# Shaping an antibody against a Dyella DUF2281 protein

The target is a DUF2281 domain-containing protein from Dyella, possibly just one domain of it: MDQDALYTKAVRLREILNDLSPSSEAAQTLLAAIGPLLERAISREVSAPLERHMPGGHMVWVEESLRDFPELEEAYAQFQNEILGGR

The starting binder was an antibody Fv: VH: EVQLVQSGAEVKKPGASVKVSCKASGYTFTSYYMYWVRQAPGQGLEWIGEIRPSTGLTNFNEKFKSRATLTVDTSTSTAYLELSSLRSEDTAVYYCARLSKDDYWGQGTLVTVSS VL: DIQMTQSPSSLSASVGDRVTITCKASQNIIKFLAWFQQKPGKAPKGLIYSASKLFSGVPSRFSGSGSGTDFTLTISSLQPEDFATYYCQQVFEGPYTFGQGTKVEIK

Predicted starting complex, target first:
Amino acid sequence: MDQDALYTKAVRLREILNDLSPSSEAAQTLLAAIGPLLERAISREVSAPLERHMPGGHMVWVEESLRDFPELEEAYAQFQNEILGGR
Amino acid sequence: EVQLVQSGAEVKKPGASVKVSCKASGYTFTSYYMYWVRQAPGQGLEWIGEIRPSTGLTNFNEKFKSRATLTVDTSTSTAYLELSSLRSEDTAVYYCARLSKDDYWGQGTLVTVSS
Amino acid sequence: DIQMTQSPSSLSASVGDRVTITCKASQNIIKFLAWFQQKPGKAPKGLIYSASKLFSGVPSRFSGSGSGTDFTLTISSLQPEDFATYYCQQVFEGPYTFGQGTKVEIK
């Protein structure tokens, strides 16, 4: 797990979710679910790869209102891959 | 029409491997994640993992991570599940599914593991 | 892993009955909950996602409610084609675990 890559990917995902939240209830719900993990990653407080999959992934893939934003899906996948140790 | 057509039933011995295919048609294969779920006889459903066909990025149930491989061939619109080091408790029907608010499932592939 | 517990494990009902199935999560999953229907020898079919939203083509007699840990699937007037096994699935955090199923049988 690369801490600089994790930080960058966490910041990117938070930016996208913050941009979408004013107009998307689904984005607000997703941010509520993963926001604490994003803040830990940004604060460099994630010391080891996550042993469990992070919350909210299914919503990104099945909610049609979120599928209209492919940059969100990509940012989510990138952050998830990094925090699981690149596996 | 959207279809997911899976490969046929398999009989394997403990310690062997199996590779199940799932051929997709009727939609843009790379635009949707593919799920894999299994169901042992008389039992409930168990999520195995998922793959993003456009990148090959995967997420696994940790229970399967050391033994399962998910791949895609975008040129044939086909997803694959390979499970190695088979045990009798791996006897199940294996399903692929494309999930969005319209869900589609393959017909299932029975894998039987017996000595 | 998040454990999903369904109640009841089985029930008998008549056509026209209102049927209620519950699903309890071992931790808060907000509304990251789906419901599926499965008939013998067939693949599952999605009914409800995000706790209360209908999958496309699902009849309006199906409804879902709940958030947090307690969720309910309701069939307002049971039809002959609704005799099946029903599963909830949490999709909050991997592994995306299913409940044990509820079999709905004809009375």
């Amino acid at each position: 797990m690369d801490q600089d890559a994790l930080y960058t990917k966490a910041v990117r995902l938070r930016e996208i979710l913050n941009d979408l939240s004013p107009s998307s209830e689904a984005a607000q719900t997703l941010l509520a679910a993963i926001g604490p993990l994003l803040e830990r990653a940004i604060s460099r407080e994630v010391s080891a790869p996550l042993e469990r999959h992070m919350p909210g992934g299914h919503m990104v893939w099945v909610e049609e209102s979120l599928r209209d934003f492919p940059e969100l899906e990509e940012a989510y996948a990138q952050f998830q891959n990094e925090i699981l140790g690149g596996r | 029409e959207v279809q997911l057509v899976q490969s046929g039933a398999e009989v394997k011995k403990p310690g062997a491997s199996v590779k199940v295919s799932c051929k997709a048609s009727g939609y843009t294969f790379t635009s949707y994640y593919m799920y894999w779920v299994r169901q042992a006889p008389g039992q409930g459903l168990e999520w195995i993992g998922e793959i993003r066909p456009s990148t090959g990025l995967t997420n696994f149930n940790e229970k399967f991570k050391s033994r399962a491989t998910l791949t895609v061939d975008t040129s044939t619109s086909t997803a694959y599940l390979e499970l190695s080091s088979l045990r009798s408790e791996d006897t199940a029907v294996y399903y692929c599914a494309r999930l969005s608010k319209d869900d589609y499932w393959g017909q299932g592939t029975l894998v039987t593991v017996s000595s | 892993d998040i454990q999903m517990t369904q109640s009841p494990s089985s029930l008998s009902a008549s056509v026209g009955d209102r049927v209620t199935i519950t699903c309890k999560a071992s931790q808060n999953i907000i509304k990251f909950l789906a419901w599926f229907q499965q008939k013998p020898g067939k693949a599952p079919k999605g009914l409800i996602y995000s706790a209360s939203k209908l999958f496309s083509g699902v009849p309006s007699r199906f409804s879902g409610s709940g958030s947090g840990t307690d969720f309910t699937l309701t069939i307002s007037s049971l039809q002959p084609e609704d005799f099946a096994t029903y599963y909830c699935q949490q999709v909050f955090e991997g592994p995306y675990t299913f409940g044990q199923g509820t079999k709905v049988e004809i009375k």

The site combined helical surfaces, including His58, Trp61, Val62 and Glu64, with loop residues from Arg52 to Gly57 and at Glu63. The starting heavy chain reached Trp61, Arg67 and Glu73, the light chain covered Thr29, Ala33 and Glu63, and both touched His58.

Antibody residues carry H: for heavy or L: for light and are numbered sequentially along each chain, while target residues have no prefix. All structures and binding outcomes here were computed, not measured. Each variant was built on the best design so far, the incumbent, and compared with it.

## Around Trp61 and His58

The first variant made the change H:E50I in CDR-H2, where the glutamate had no steady contact with the target. Predicted binding was essentially unchanged, and the starting design stayed. The isoleucine packed on Trp61, but this added hydrophobic contact brought no evident benefit.

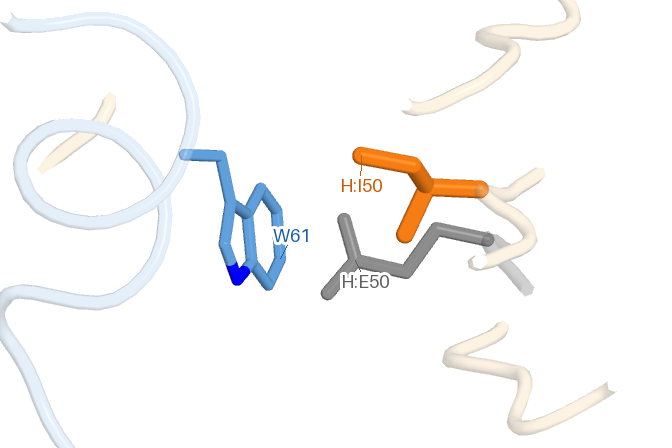
H:E50I beside Trp61, with the old side chain in gray, the new one in orange and the target's residues in blue. The close-ups each come from a single predicted structure, whose polar contacts are dashed; the text counts only contacts that most of the models share.

Next came H:R52K, H:T55D and H:K101S together. H:Arg52 had formed salt bridges with Glu73 and Glu74, H:Thr55 had no steady partner, and H:Lys101 in CDR-H3 had packed on Glu64. This variant came out ahead in the prediction and became the incumbent.

H:Lys52 lay against Trp61, H:Ser101 hydrogen-bonded to Glu64, and H:Asp55 made no steady contact. CDR-H2 also gained contacts with His53 and His58, while L:Ser50 lost its hydrogen bond to Glu63. A closer fit may have outweighed the missing salt bridges, though the credit cannot be divided among the three changes.

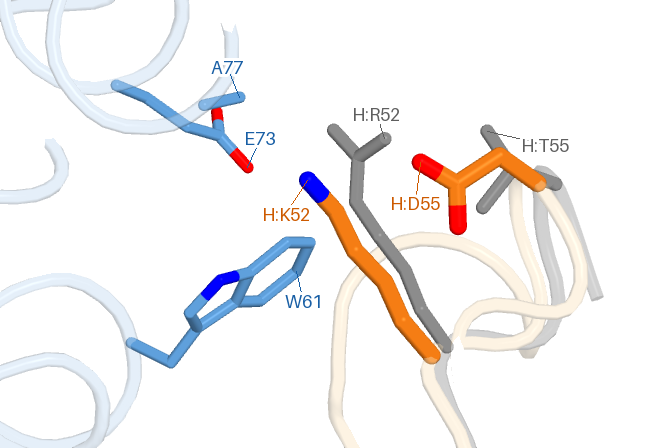
H:R52K and H:T55D near Trp61, Glu73 and Ala77, with the old binder laid onto the new pose.

H:Y35Q and L:F32Q replaced two aromatics in the first CDR of each chain. H:Tyr35 had packed on His58, and L:Phe32 had covered Thr29, Ala33, Gly56 and Met59. Predicted binding was far weaker, and both rings were kept. The variant could not be placed on the target with confidence, so its contacts are unknown. Flexible, polar glutamine is plausibly a poor substitute for a ring on a largely nonpolar patch, but either change could have been responsible.

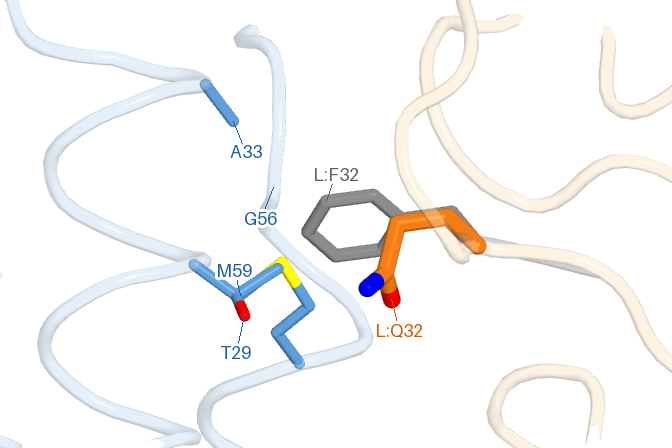
L:F32Q with Thr29, Ala33, Gly56 and Met59.

Another variant paired H:Y33K in CDR-H1 with L:F55Y in CDR-L2. H:Tyr33 had rested on Trp61, whereas L:Phe55 had no steady contact. The pair was expected to help, and both were carried forward.

H:Lys33 still packed on Trp61, and L:Tyr55 found no steady partner. H:Lys52 gained a salt bridge with Glu73, H:Leu99 reached Trp61, and L:Ser50 recovered its bond to Glu63, although some contacts with His58 and His53 disappeared. Lysine can lay its hydrocarbon stem and positive tip against a tryptophan ring, which may suit this spot, but neither change was tested alone.

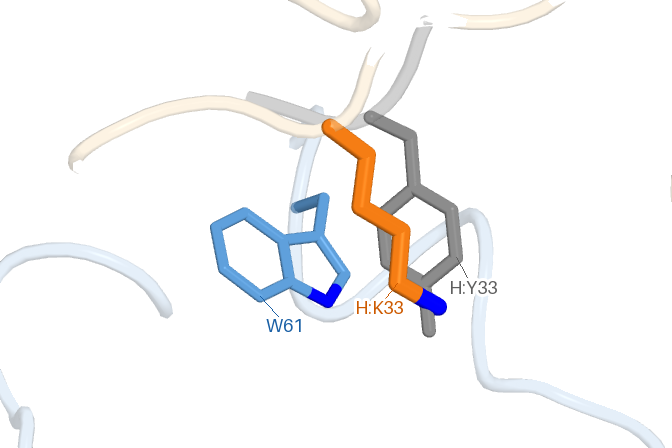
H:Y33K next to Trp61.

H:K52R, H:L99I and L:Y96H followed. H:Lys52 had touched Trp61 and paired with Glu73, H:Leu99 in CDR-H3 had spanned His58, Trp61 and Val62, and L:Tyr96 in CDR-L3 had packed on His58. The variant came out behind in the prediction and was set aside. Arginine kept both of the lysine's interactions, but H:Ile99 missed Val62 and L:His96 only grazed His58. Thinner packing on this helix may have contributed.

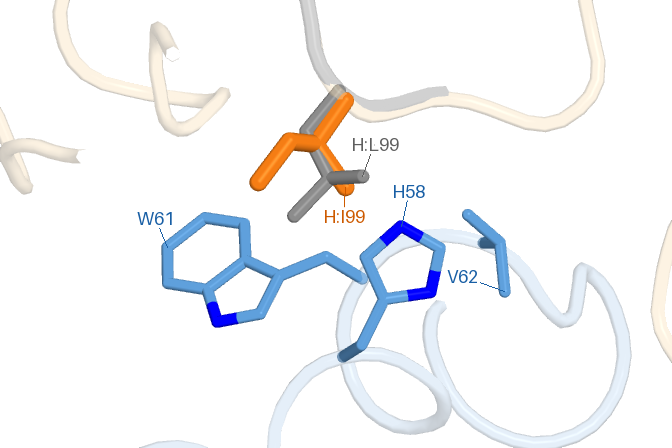
H:L99I among His58, Trp61 and Val62.

H:K52R was then tried alone, again replacing the lysine that met Trp61 and Glu73. Predicted binding was weaker, so lysine stayed. Arginine retained the packing and the salt bridge, yet across the interface L:Ile30 lost Ala32, and L:Phe92 lost Ala33 and its backbone hydrogen bond to Gly56. New light-chain contacts formed with the target's Arg52. The bulkier guanidinium group may have shifted the whole pose, and this result suggests that lysine contributed to the earlier three-change gain.

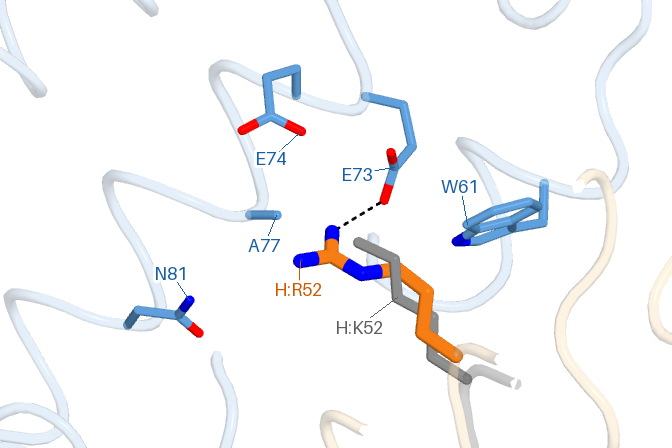
H:K52R with Trp61, Glu73, Glu74, Ala77 and Asn81.

## The Val62 to Glu64 stretch and its flanks

L:S50I in CDR-L2 was combined with L:G94Y in CDR-L3. The serine had hydrogen-bonded to Glu63, and the glycine had scarcely reached His53. Together the changes were expected to hurt, and neither was kept. L:Ile50 packed on Ala26 and Met59, and L:Tyr94 on His53. However, isoleucine has no hydroxyl to offer Glu63, H:Leu99 lost Trp61 and Val62, and L:Tyr49 also lost Val62. The new packing seems to have come at the expense of the center of the site.

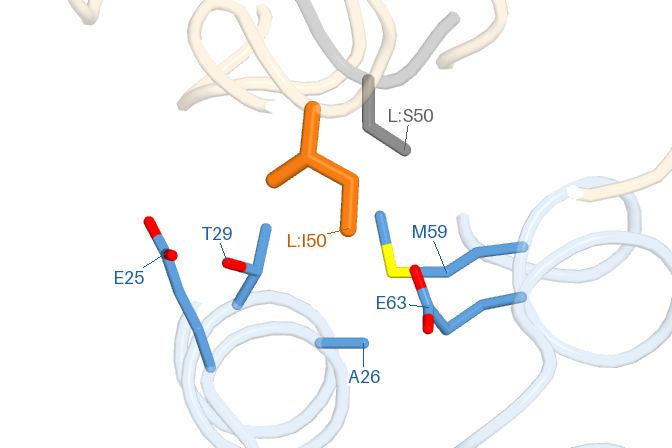
L:S50I with Glu25, Ala26, Thr29, Met59 and Glu63.

The next changes were H:N59A and L:Y49W. H:Asn59 in CDR-H2 had hydrogen-bonded to His53, and the framework residue L:Tyr49 had packed on Val62 and Glu63. This variant fell far behind the incumbent in the prediction. Alanine hardly touched His53, tryptophan kept only Glu63, and H:Leu99 lost all three of its partners. Losing a polar anchor, disturbing the fit at Val62, or both could account for the drop.

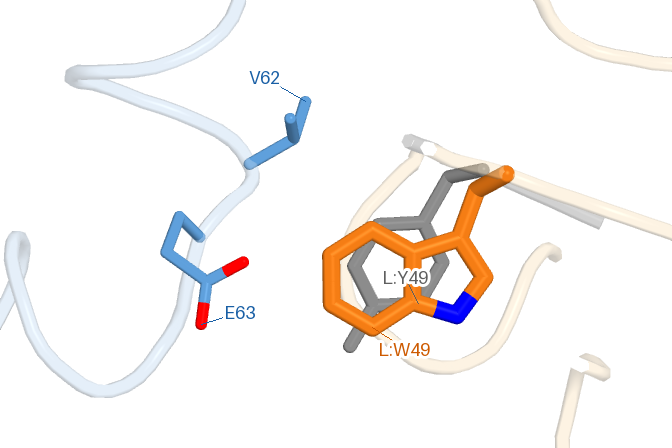
L:Y49W beside Val62 and Glu63.

H:S100I came with L:Y49F. H:Ser100 in CDR-H3 had only brushed Trp61 and Val62, while L:Tyr49 had lain against Val62 and Glu63. Predicted binding was much weaker, and the incumbent stood. Isoleucine packed on Val62 and Glu64, but phenylalanine, like tryptophan before it, held only Glu63, and H:Leu99 lost Trp61. The tyrosine hydroxyl may help position its ring, or the branched isoleucine may have crowded its neighbors.

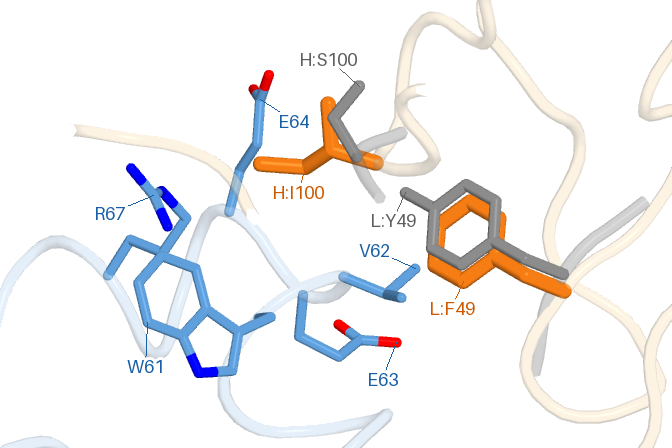
H:S100I and L:Y49F along Trp61, Val62, Glu63, Glu64 and Arg67.

A heavy-chain variant combined H:N59L, H:S100P and H:S101K. These replaced the asparagine bonded to His53, the serine skimming Trp61 and Val62, and the serine bonded to Glu64. The set was expected to hurt badly and was dropped.

Leucine packed on His53 without a hydrogen bond, proline made slight contact with Val62, and lysine formed a salt bridge with Glu64. Meanwhile H:Leu99 lost Trp61 and Val62, and H:Tyr32 lost Arg67. Proline's rigid backbone or lysine's length may have reshaped CDR-H3 in a way that the charge pair could not offset.

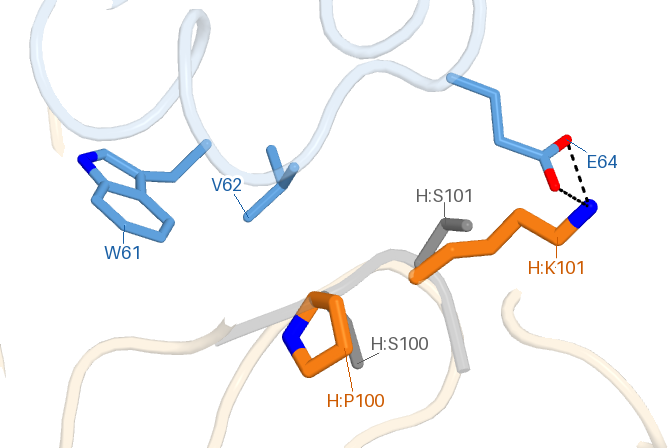
H:S101K and H:S100P near Trp61, Val62 and Glu64.

H:S100I, H:S101M and L:I30Y enlarged three side chains. H:Ser100 had sat at the edge of Trp61 and Val62, H:Ser101 had bonded to Glu64, and L:Ile30 in CDR-L1 had packed on Ala32 and Ala33. In the prediction, the variant came out well behind and was discarded.

H:Ile100 reached Trp61, Val62 and Arg67, methionine replaced the Glu64 hydrogen bond with packing, and tyrosine touched the same two alanines. H:Leu99 again lost Trp61 and Val62. Every variant that replaced H:Ser100 loosened this neighbor, which suggests little room there, although each also carried other changes.

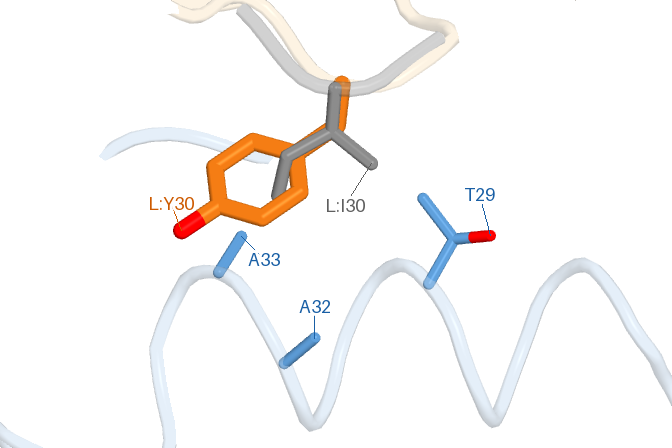
L:I30Y with Thr29, Ala32 and Ala33.

## Trp61 and the loop at Arg52 and His53

H:K33E reversed the charge of the lysine packed on Trp61, while L:G94S replaced the glycine that lightly touched His53. Predicted binding was far weaker, and neither change was adopted. H:Glu33 packed on Trp61 and hydrogen-bonded to it, and L:Ser94 made a backbone hydrogen bond to the target's Arg52. But H:Leu99 lost Trp61 and Val62, and L:Phe92 lost Ala33. A negative charge may be unwelcome on a face that already carries Glu64 and Glu73.

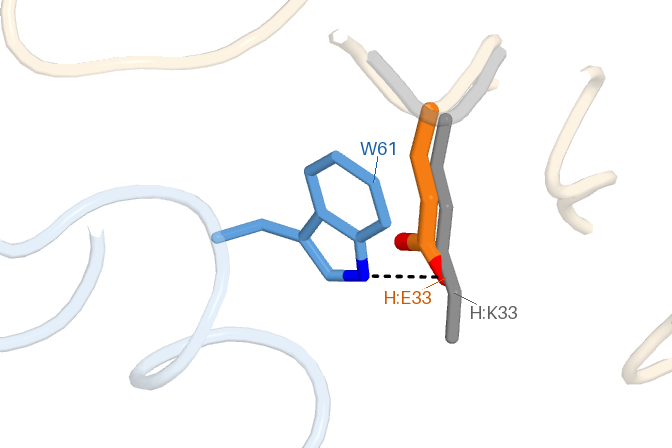
H:K33E beside Trp61.

H:L57S was a single change in CDR-H2, at a leucine with no steady target contact in the incumbent. It came out ahead in the prediction and was carried forward. Serine had no steady partner either, and L:Phe92 lost its Ala33 packing and Gly56 backbone bond, so the contacts do not explain the gain. A small polar residue might simply suit this loop better.

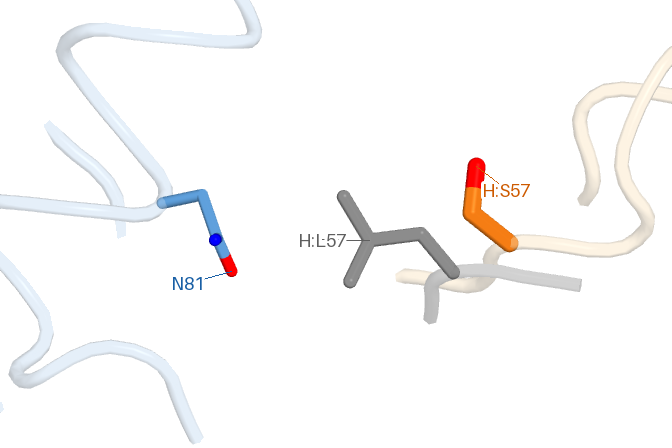
H:L57S with the target's Asn81.

## CDR-H3 and CDR-L3 beside His58

H:L99Y was paired with L:F92L. H:Leu99 had packed on His58, Trp61 and Val62, and L:Phe92 on Pro55. The prediction showed about the same binding, leaving the incumbent in place. Tyrosine kept His58 and Val62 but not Trp61, while L:Leu92 kept Pro55 and restored the backbone bond to Gly56. Contacts around His53 were also reshuffled. Both changes may have been neutral, or their effects may have canceled.

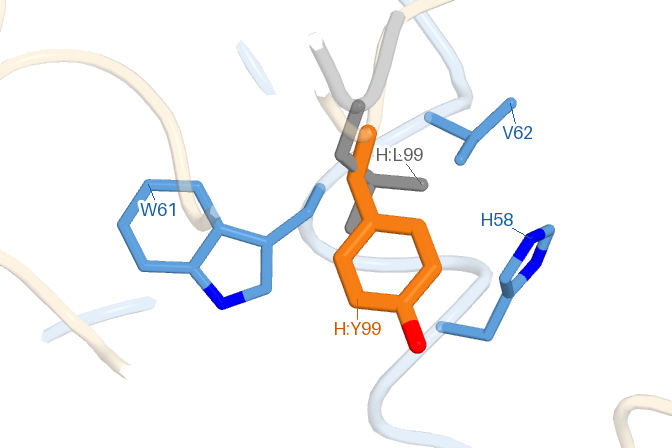
H:L99Y with His58, Trp61 and Val62, in the variant carrying L:F92L.

H:L99Y appeared again with L:G94S, replacing the same central leucine and a glycine that now grazed the target's Arg52. Predicted binding was stronger, and this variant became the incumbent.

H:Tyr99 again packed on His58 and Val62. L:Ser94 made a backbone hydrogen bond to Arg52, and H:Asn59 gained a hydrogen bond to His53, though L:Phe32 lost Gly56. A firmer hold on the target's loop may explain the gain. Serine had made the same bond in the much weaker variant with H:K33E, so its value depends on its company or was masked there.

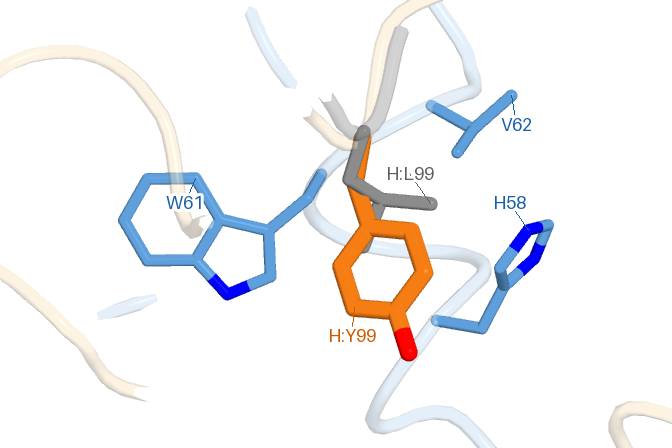
H:L99Y with His58, Trp61 and Val62, in the variant carrying L:G94S.

H:Y99F and L:F92L then altered the tyrosine on His58 and Val62 and the phenylalanine on Pro55. The variant landed far behind in the prediction and was not kept. Both new residues retained those partners, and L:Leu92 again bonded to Gly56 through the backbone. Elsewhere, the hydrogen bonds from H:Asn59 to His53 and H:Ser101 to Glu64 vanished, and L:Tyr49 lost Val62. Since L:F92L had appeared in a neutral variant, the missing hydroxyl is a reasonable suspect, though it was not tested alone.

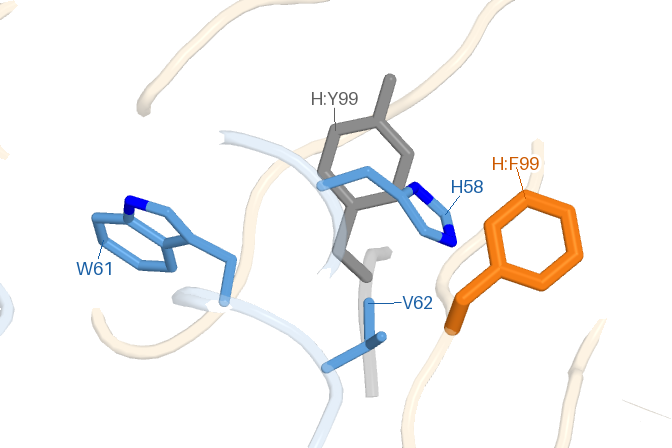
H:Y99F against His58, Trp61 and Val62.

L:V91T changed a CDR-L3 valine that packed on His58. It was expected neither to help nor to hurt, and valine stayed. Threonine made the same contact, probably because it has nearly the same branched shape.

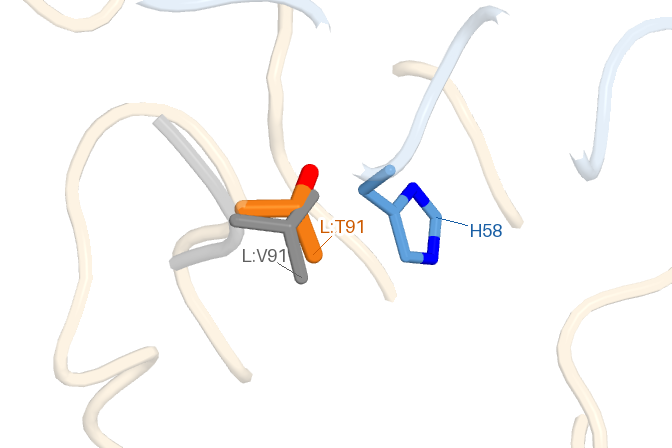
L:V91T next to His58.

## What this target wants from a binder

The best design overall carried H:Y33K, H:R52K, H:T55D, H:L57S, H:L99Y, H:K101S, L:F55Y and L:G94S. Its modelled interface was confident, and its predicted binding was far stronger than that of the start.

Its sequences are: VH: EVQLVQSGAEVKKPGASVKVSCKASGYTFTSYKMYWVRQAPGQGLEWIGEIKPSDGSTNFNEKFKSRATLTVDTSTSTAYLELSSLRSEDTAVYYCARYSSDDYWGQGTLVTVSS VL: DIQMTQSPSSLSASVGDRVTITCKASQNIIKFLAWFQQKPGKAPKGLIYSASKLYSGVPSRFSGSGSGTDFTLTISSLQPEDFATYYCQQVFESPYTFGQGTKVEIK

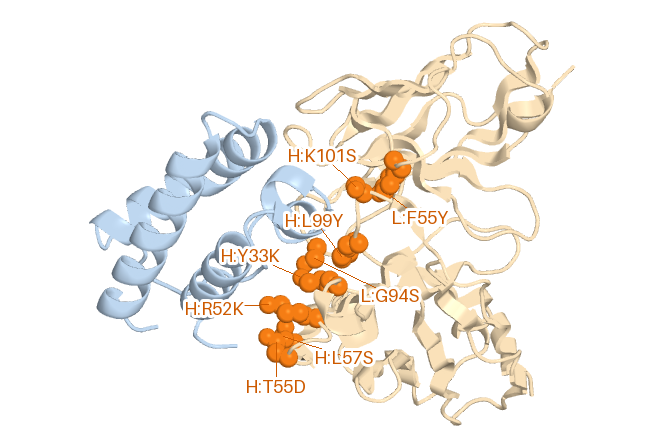
The whole final complex, with the target in pale blue, the binder in pale orange and side chains that differ from the start as orange spheres.

The predictions favor close packing on His58, Trp61 and Val62. H:Tyr99, L:Tyr96 and a small branched residue at L:91 covered His58, with H:Tyr99 and L:Tyr49 meeting Val62. Lysines at H:33 and H:52 suited Trp61, and the latter also paired with Glu73. Farther out, L:Phe32 and L:Ile30 supplied nonpolar cover around Ala33, and L:Phe92 rested on Pro55.

Around that core, they favor polar partners: H:Ser101 for Glu64, L:Ser50 and L:Lys53 for Glu63, L:Lys31 for Glu25, H:Asn59 for His53, and L:Asp1, L:Glu93 and L:Ser94 for Arg52. Serine was also preferred to leucine at H:57.

They disfavor arginine at H:52. With less certainty, because these changes came in groups, they argue against an acid at H:33, larger residues at H:100 and H:101, phenylalanine at H:99, and replacing H:Tyr35, H:Asn59, L:Phe32 or L:Tyr49. Added bulk or an extra salt bridge did not rescue predicted binding when the fit around Val62 loosened.